# Side-chain swaps in a nanobody against a CoA-binding domain-containing protein

The target is a bacterial CoA-binding domain-containing protein.

Target sequence: MEPQTEEIKQLEGSRTIAVVGFSPRPERPSHYVAKYLQEVGYRIIPVNPTLEEGLGERCYPDLESIPDQIDMVDIFRRSEFVGPVVDSAIEIGAKFVWMQDGVVDEKAAERATASGLSVVMDD

Starting nanobody, numbered sequentially along its chain: EVQLVESGGGLVQPGGSLTLSCAASGFTFRSYFMAWYRQAPGKKRELVAGIASLGMRFYMDSVKGRFTISRDNAKNSVYLQMNSLRAEDTAVYYCAAISASGDADSDDSDYWGQGTLVTVSS

The predicted pose of the binder on its target:
Amino acid sequence: MEPQTEEIKQLEGSRTIAVVGFSPRPERPSHYVAKYLQEVGYRIIPVNPTLEEGLGERCYPDLESIPDQIDMVDIFRRSEFVGPVVDSAIEIGAKFVWMQDGVVDEKAAERATASGLSVVMDD
Amino acid sequence: EVQLVESGGGLVQPGGSLTLSCAASGFTFRSYFMAWYRQAPGKKRELVAGIASLGMRFYMDSVKGRFTISRDNAKNSVYLQMNSLRAEDTAVYYCAAISASGDADSDDSDYWGQGTLVTVSS
């Protein structure tokens, strides 16, 4: 119950969401979750070093190269790759980090929380 | 050891309803993105609906307002309520447990059922 309430609060407090691990394949969660969020009014910035564009937005190779302020970093990467992404989210001043289903890094979540970010993680 | 077993497919008239069920075992069900996909003859497999572990639901445009996905973590089951069925909904429907990791990661962590046929015809 509480994680669902926190997710709602994070989405309500966010306007610009960076989707790390964005996929150009419409059948992947990293694509259709991002598309849904865009359809309901969030600005989506896809992050994938192999792409130039996604969902009509410019795609960036990493979080640091995004010129815009990012409110939420939504992570669709394997758990072993999450740590560096969270550290980048902290560095760029994001407010929220969302580790999607099946993406879990407890140590990275602790670092984000200690730095003042709100974290949602599948446990 | 992992199993996803679909049921509830069949023949239905246009405008009718069906409920698909998927029973899961052999993995930590509550931690997975669960989804229904379908494949019509001669077409690529396409996402129909997905549901995150915490309950956020996603639908393809053509089924919004007609289909409802749900999950019951206590029963390790996911459901698809299909209302106002149309001929174009005819397909084999597959239950899937999908890792939410992106393109850089292998699809090998996804699990798929064998499918259940839905035919919408007079």

Every structure and effect described here is a computed prediction, untested by experiment.

## F33H and F58D

The first mutant replaces two binder phenylalanines, F33 in CDR1 with histidine and F58 in CDR2 with aspartate. The starting design has no reliably modelled position on the target, so its contacts are unknown. The predicted call is reduced binding. The mutant cannot be placed reliably either, leaving the loss of hydrophobic surface as only a possible cause. The start remains the running best.

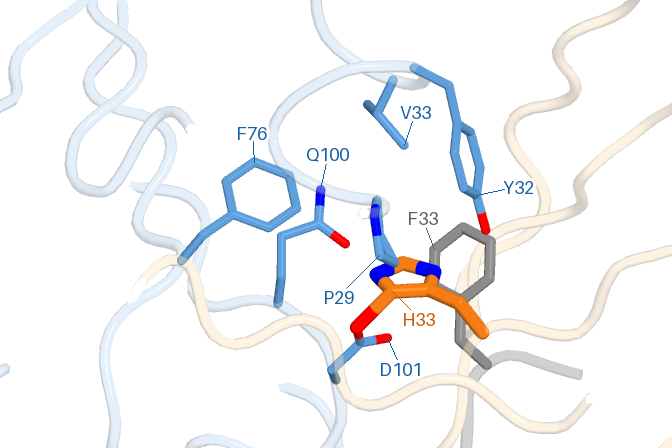
F33H beside target P29, Y32, V33 and F76, with the old side chain gray, the new one orange and target residues blue. The close-ups each come from a single predicted structure, whose polar contacts are dashed; a bond that most other predictions lack is treated as absent in the text.

## D105W and D110K

Two CDR3 aspartates with unknown partners become a bulky tryptophan and a positive lysine. The prediction classes this mutant as affinity-reducing. The loop becomes much less acidic, but its placement stays uncertain, so no contact explains the result.

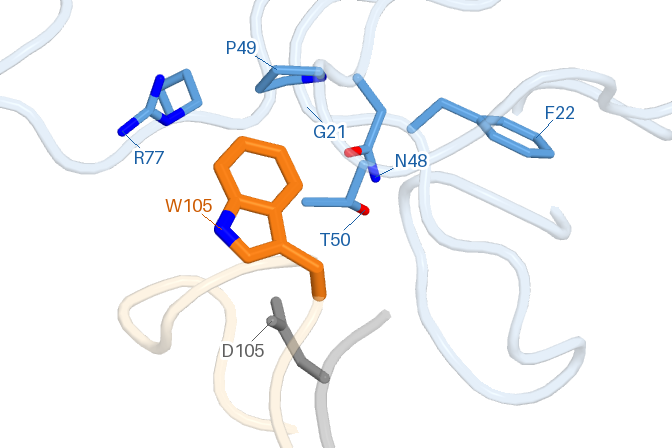
D105W near target F22, N48 and R77, with the old binder laid onto the new pose.

## S99F and S101I

The binder is changed at two CDR3 serines, also without known contacts, which become phenylalanine and isoleucine. What follows for predicted binding is impairment. These larger, oily side chains do not settle the nanobody into a dependable pose.

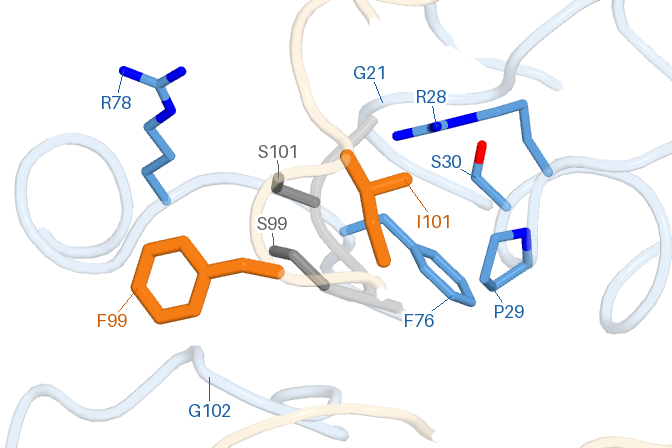
S99F and S101I with target R28, P29, F76 and R78.

## D103I and S106Q

Further along CDR3, where contacts are equally uncertain, D103 becomes isoleucine and S106 glutamine. With these swaps, the binder is expected to grip the target worse. No trustworthy complex emerges to show whether the lost charge or the added bulk matters.

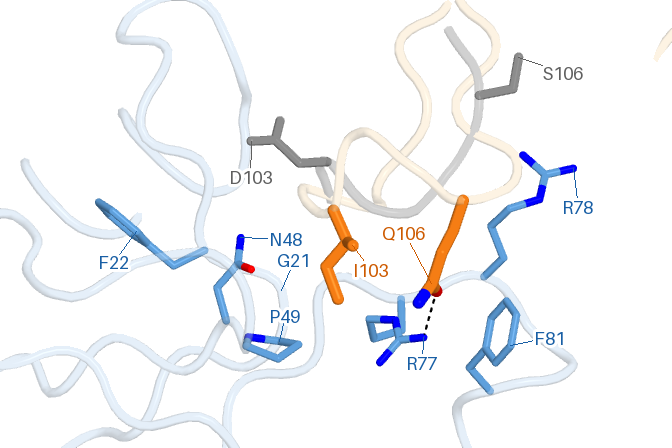
D103I and S106Q with target N48, R77, R78 and F81.

## S99P and G102D

This mutant puts proline at S99 and aspartate at G102, two more CDR3 positions with unknown partners. Its computed affinity improves over the running best.

The complex now has a well-defined pose. Binder D102 rests against target R28 and S30, forming a salt bridge with the arginine and hydrogen bonds with the serine's side chain and backbone. Its own backbone bonds to that of target F76. Binder P99 only grazes target R28 and P29. Adding proline and removing glycine both restrict a loop, so stiffening may help alongside the new bonds, though neither swap is isolated. Both carry forward.

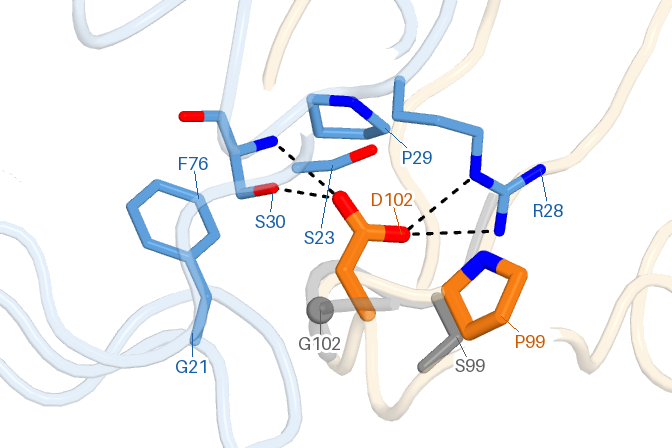
S99P and G102D with target R28, P29, S30 and F76.

## S53I and D102S

Binder S53 in CDR2, which hydrogen-bonds to target D101 and D122, becomes isoleucine, while D102, the partner of target R28 and S30, becomes serine. The prediction calls for weaker binding. The pose turns uncertain, plausibly because isoleucine has no hydroxyl for the target's aspartates, although a salt bridge is removed too.

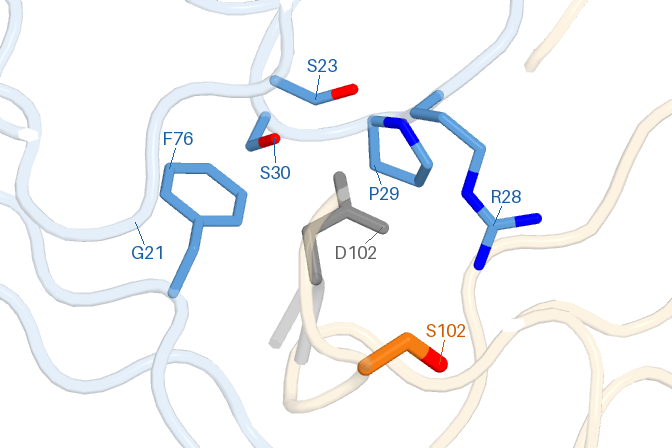
D102S with target R28, S30 and F76.

## F33N and S101D

Binder F33 lies against target P29, Y32, V33, F76 and D101, and binder S101 against target R77 and R78. They become asparagine and aspartate, respectively. The computed classification is strongly affinity-reducing, and no reliable pose remains. Asparagine probably cannot cover the largely hydrophobic patch under the ring, and any attraction between the new aspartate and the arginines fails to compensate.

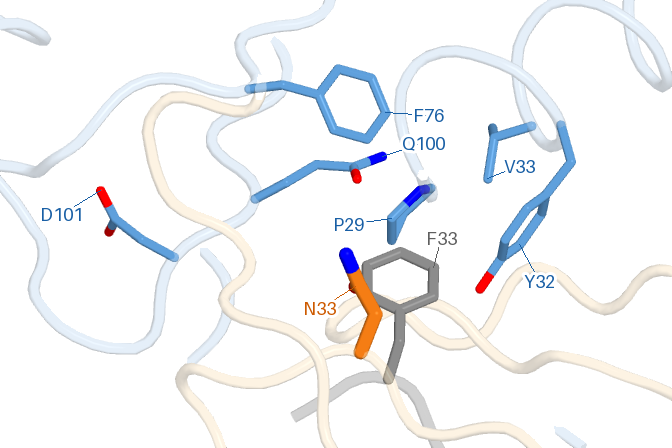
F33N with target P29, Y32, V33 and F76.

## A100L and D102G

In CDR3, A100, tucked against target Q100 and D101, grows to leucine, and D102 gives up the side chain that engages target R28 and S30. Severe impairment of predicted binding follows. The nanobody can no longer be placed with confidence. Crowding by leucine, lost polar bonds and a floppier loop could each contribute.

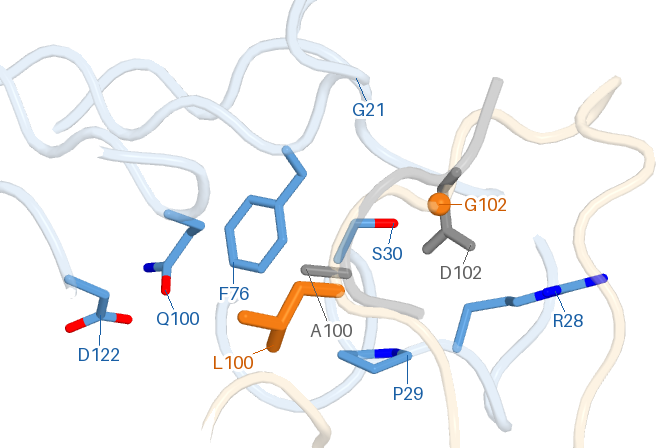
A100L and D102G with target R28, S30, F76 and Q100.

## A100Y and D110L

Tyrosine now replaces the alanine beside target Q100 and D101, and leucine replaces binder D110, which forms a salt bridge with target R28. With this pair, the modelled grip is far worse and the pose is unresolved. The ring may be too large for the alanine's space, and leucine cannot pair with a charge.

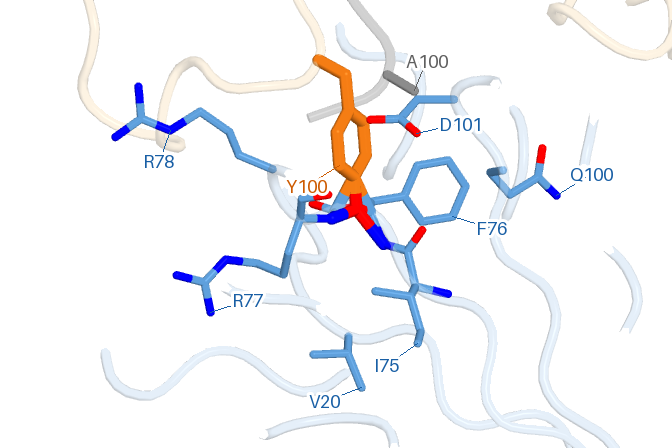
A100Y with target F76, R77, Q100 and D101.

## R30S and S53T

Binder R30 in CDR1, which just brushes target D122, becomes serine. Binder S53, bonded to target D101 and D122, becomes threonine. In silico, affinity declines steeply relative to the running best, with no dependable pose to inspect. Threonine keeps a hydroxyl, but its extra methyl might disturb the bonding geometry. Losing arginine could also weaken attraction to this acidic patch.

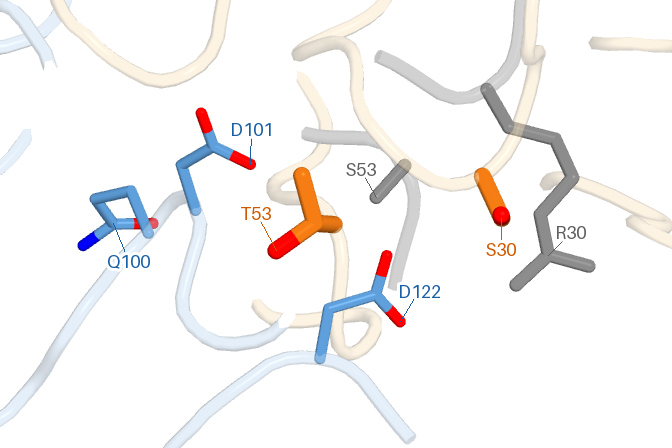
R30S and S53T with target Q100, D101 and D122.

## F33Y and D102Y

Two binder residues become tyrosine: F33, on the patch around target P29 and V33, and D102, next to target R28 and S30. The predicted call is enhanced binding.

Binder Y33 loses contact with target F76 but adds a hydrogen bond to target Q100. Binder Y102 trades the aspartate's side-chain bonds for packing against target G21, S23 and N48, keeping the backbone bond to F76. Elsewhere, binder D103 reaches target F81, while S53 loses a bond to target D101 and A100 loses contact with target Q100. The salt bridge at 102 thus seems dispensable, perhaps because a broad ring covers more surface. Both swaps enter the running best.

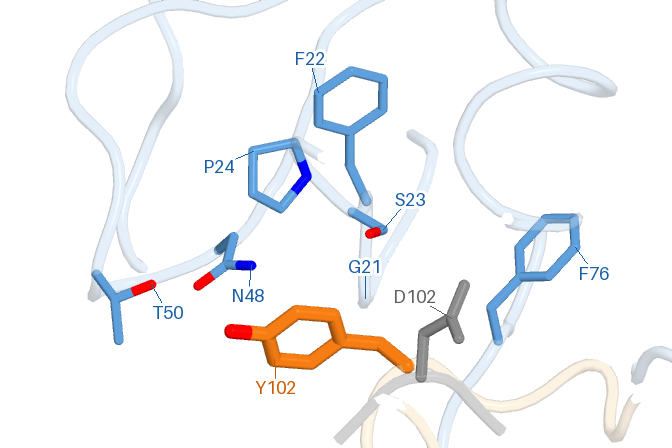
D102Y with target G21, S23, N48 and F76.

## A52Q and L54K

In CDR2, A52 lightly touches target D101 and L54 leans on target E7. They become glutamine and lysine. This mutant is predicted to be strongly affinity-reducing, and its placement is uncertain. Lysine near a glutamate looks attractive on paper, but glutamine may crowd the site, or the lysine's charge may be costly to bury.

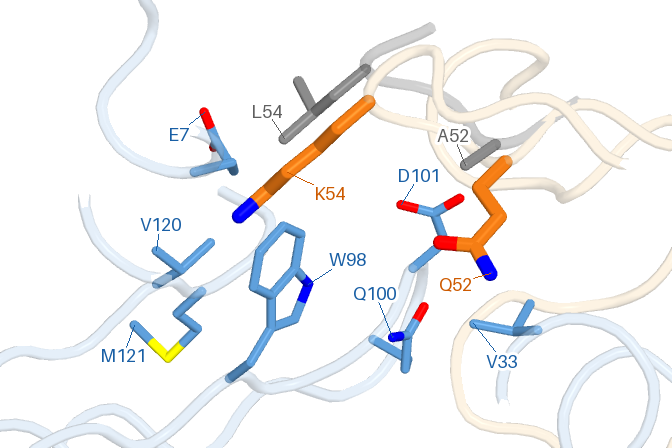
A52Q and L54K near target E7, W98 and D101, with the mutant laid onto the earlier design's pose.

## Y33F and Y102S

Binder Y33 sheds the hydroxyl that bonds to target Q100, and Y102, which covers target G21, S23 and N48, shrinks to serine. What follows is impaired binding in the model.

Binder F33 regains target F76. S102 keeps the backbone bond to that residue and bonds to the backbone of target G21, but the ring's packing is gone. That loss may outweigh a restored bond from binder S53 to target D101 and a new salt bridge from binder D103 to target R78. Because S102 supports a defined pose here, S53I probably caused the loss of pose when it accompanied D102S.

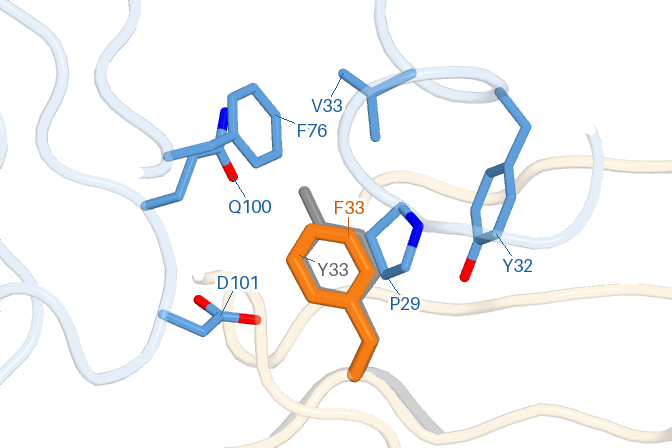
Y33F with target P29, V33, F76 and Q100.

## Y33F and L54Y

Binder Y33 again gives up its bond to target Q100, this time while L54, resting on target E7, becomes tyrosine. With these swaps, the binder is predicted to grip the target better.

Y54 retains target E7, spreads across target W98, Q100 and D101, and hydrogen-bonds to Q100. F33 keeps the ring's packing partners. Binder S31 and S53 gain bonds to target D122 and D101, respectively, and binder A100 again meets target Q100. The wider reach of Y54 is a plausible explanation, although that swap is never tested alone. Both swaps carry forward.

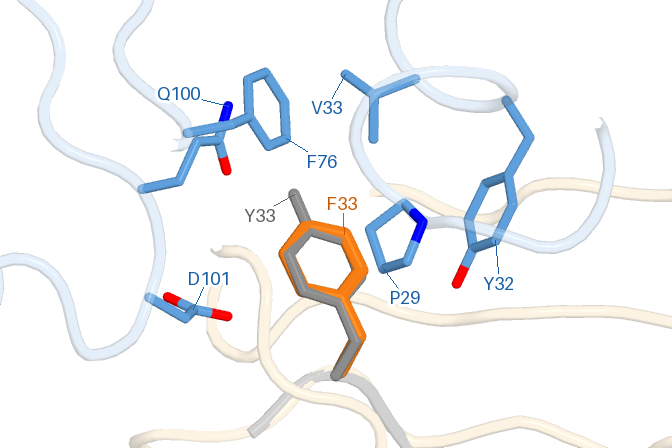
Y33F with target P29, Y32, V33 and D101.

## G50A and P99L

Binder G50 in CDR2 skims target Y32, and binder P99 skims target R28 and P29. They become alanine and leucine. Computed affinity declines relative to the running best.

A50 now sits against target Y32, and the L99 backbone bonds to target R28. In the binder's framework, however, L47 loses target E27 and K64 loses its salt bridge to target E39, although D61 also escapes that glutamate's like charge. The local gains may come at the price of shifting the whole binder.

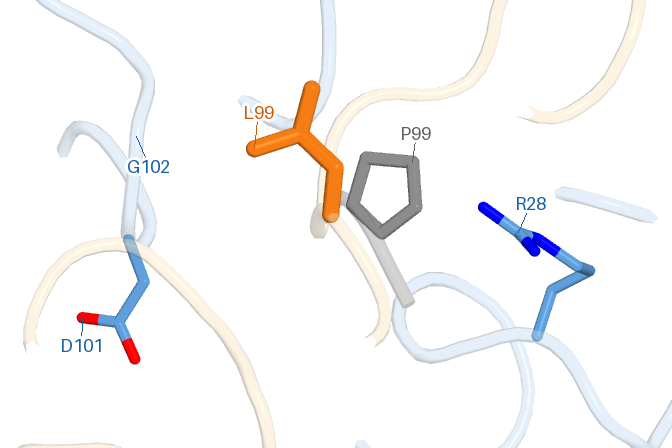
P99L with target R28, D101 and G102.

## A100V and D103Q

Binder A100, against target Q100, becomes valine. Glutamine replaces binder D103, which lies along target R77, R78 and F81, with a salt bridge to R77 and a hydrogen bond to the R78 backbone. The prediction classes the pair as strongly affinity-reducing.

Q103 still touches R78 and F81 but loses both polar links, while V100 meets target P29, F76 and D101. Binder F33 loses its packing against target D101, as do binder Y37 and L47 against target E27. Both the missing charge and displacement by the branched valine are likely costs.

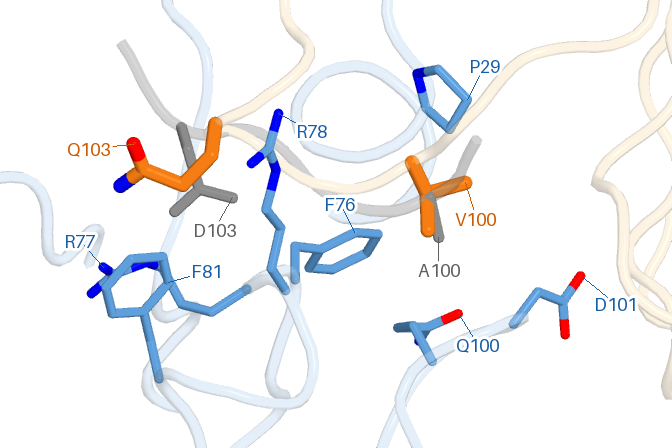
A100V and D103Q with target F76, R77, R78 and F81.

## Y32H and F33Y

In CDR1, the binder's own Y32, in marginal contact with target D101, becomes histidine. Its neighbour F33, against target P29, Y32, V33 and D101, becomes tyrosine. A large impairment of predicted binding follows.

Binder H32 remains peripheral, Y33 recovers the bond to target Q100, and S31 gains a backbone bond to target G102. These contacts do not explain the drop, and neither swap is kept.

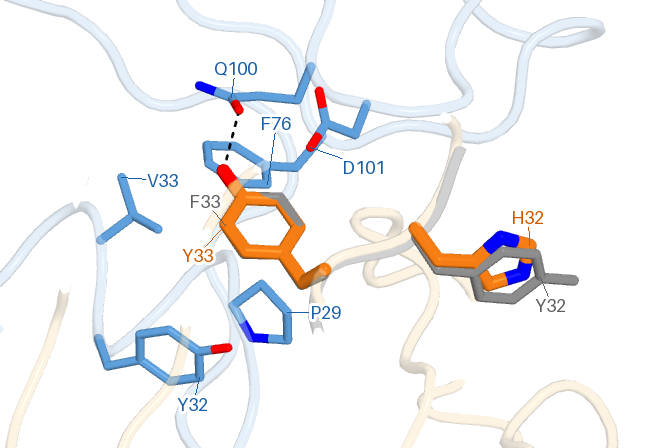
Binder swaps Y32H and F33Y with target P29, V33, Q100 and D101.

## The design with L54Y, S99P and G102Y

The overall best is the mutant made by Y33F and L54Y, which is predicted to bind far better than the start. With position 33 back at phenylalanine, its net changes are L54Y, S99P and G102Y.

Final sequence: EVQLVESGGGLVQPGGSLTLSCAASGFTFRSYFMAWYRQAPGKKRELVAGIASYGMRFYMDSVKGRFTISRDNAKNSVYLQMNSLRAEDTAVYYCAAIPASYDADSDDSDYWGQGTLVTVSS

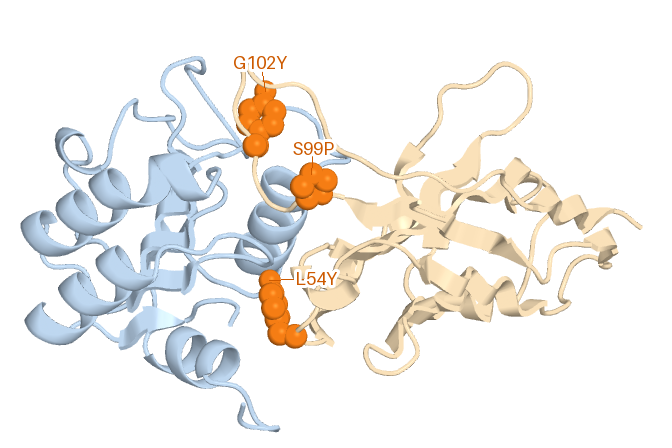
The whole final complex, with the target pale blue, the binder pale orange and side chains that differ from the start as orange spheres.

## What this target wants from a binder

The predictions favor aromatic side chains on several patches. Binder F33 covers target P29, Y32 and V33, with F58 nearby on target Y32, V33 and Y36. Binder Y54 spans target E7, W98, Q100 and D101. Binder Y102 lies on target G21, S23 and P24 in the final model, with its backbone bonded to target F76.

Between the rings, they favor small residues: serine at binder positions 31 and 53 to bond with target D122 and D101, and alanine at 52 and 100. Proline at 99 may hold CDR3 in shape. Aspartates at binder positions 103 and 110 pair with target R77 and R28, while framework Y37, L47 and K64 extend the interface to target E27 and E39.

The swaps all come in pairs, so single-position preferences remain inferences. With that caution, the predictions argue against enlarging binder position 100, branching at 53, replacing the rings at 33 or 102 with small polar groups, removing the charge at 103 or 110, and gaining a local contact at the expense of those made by the framework.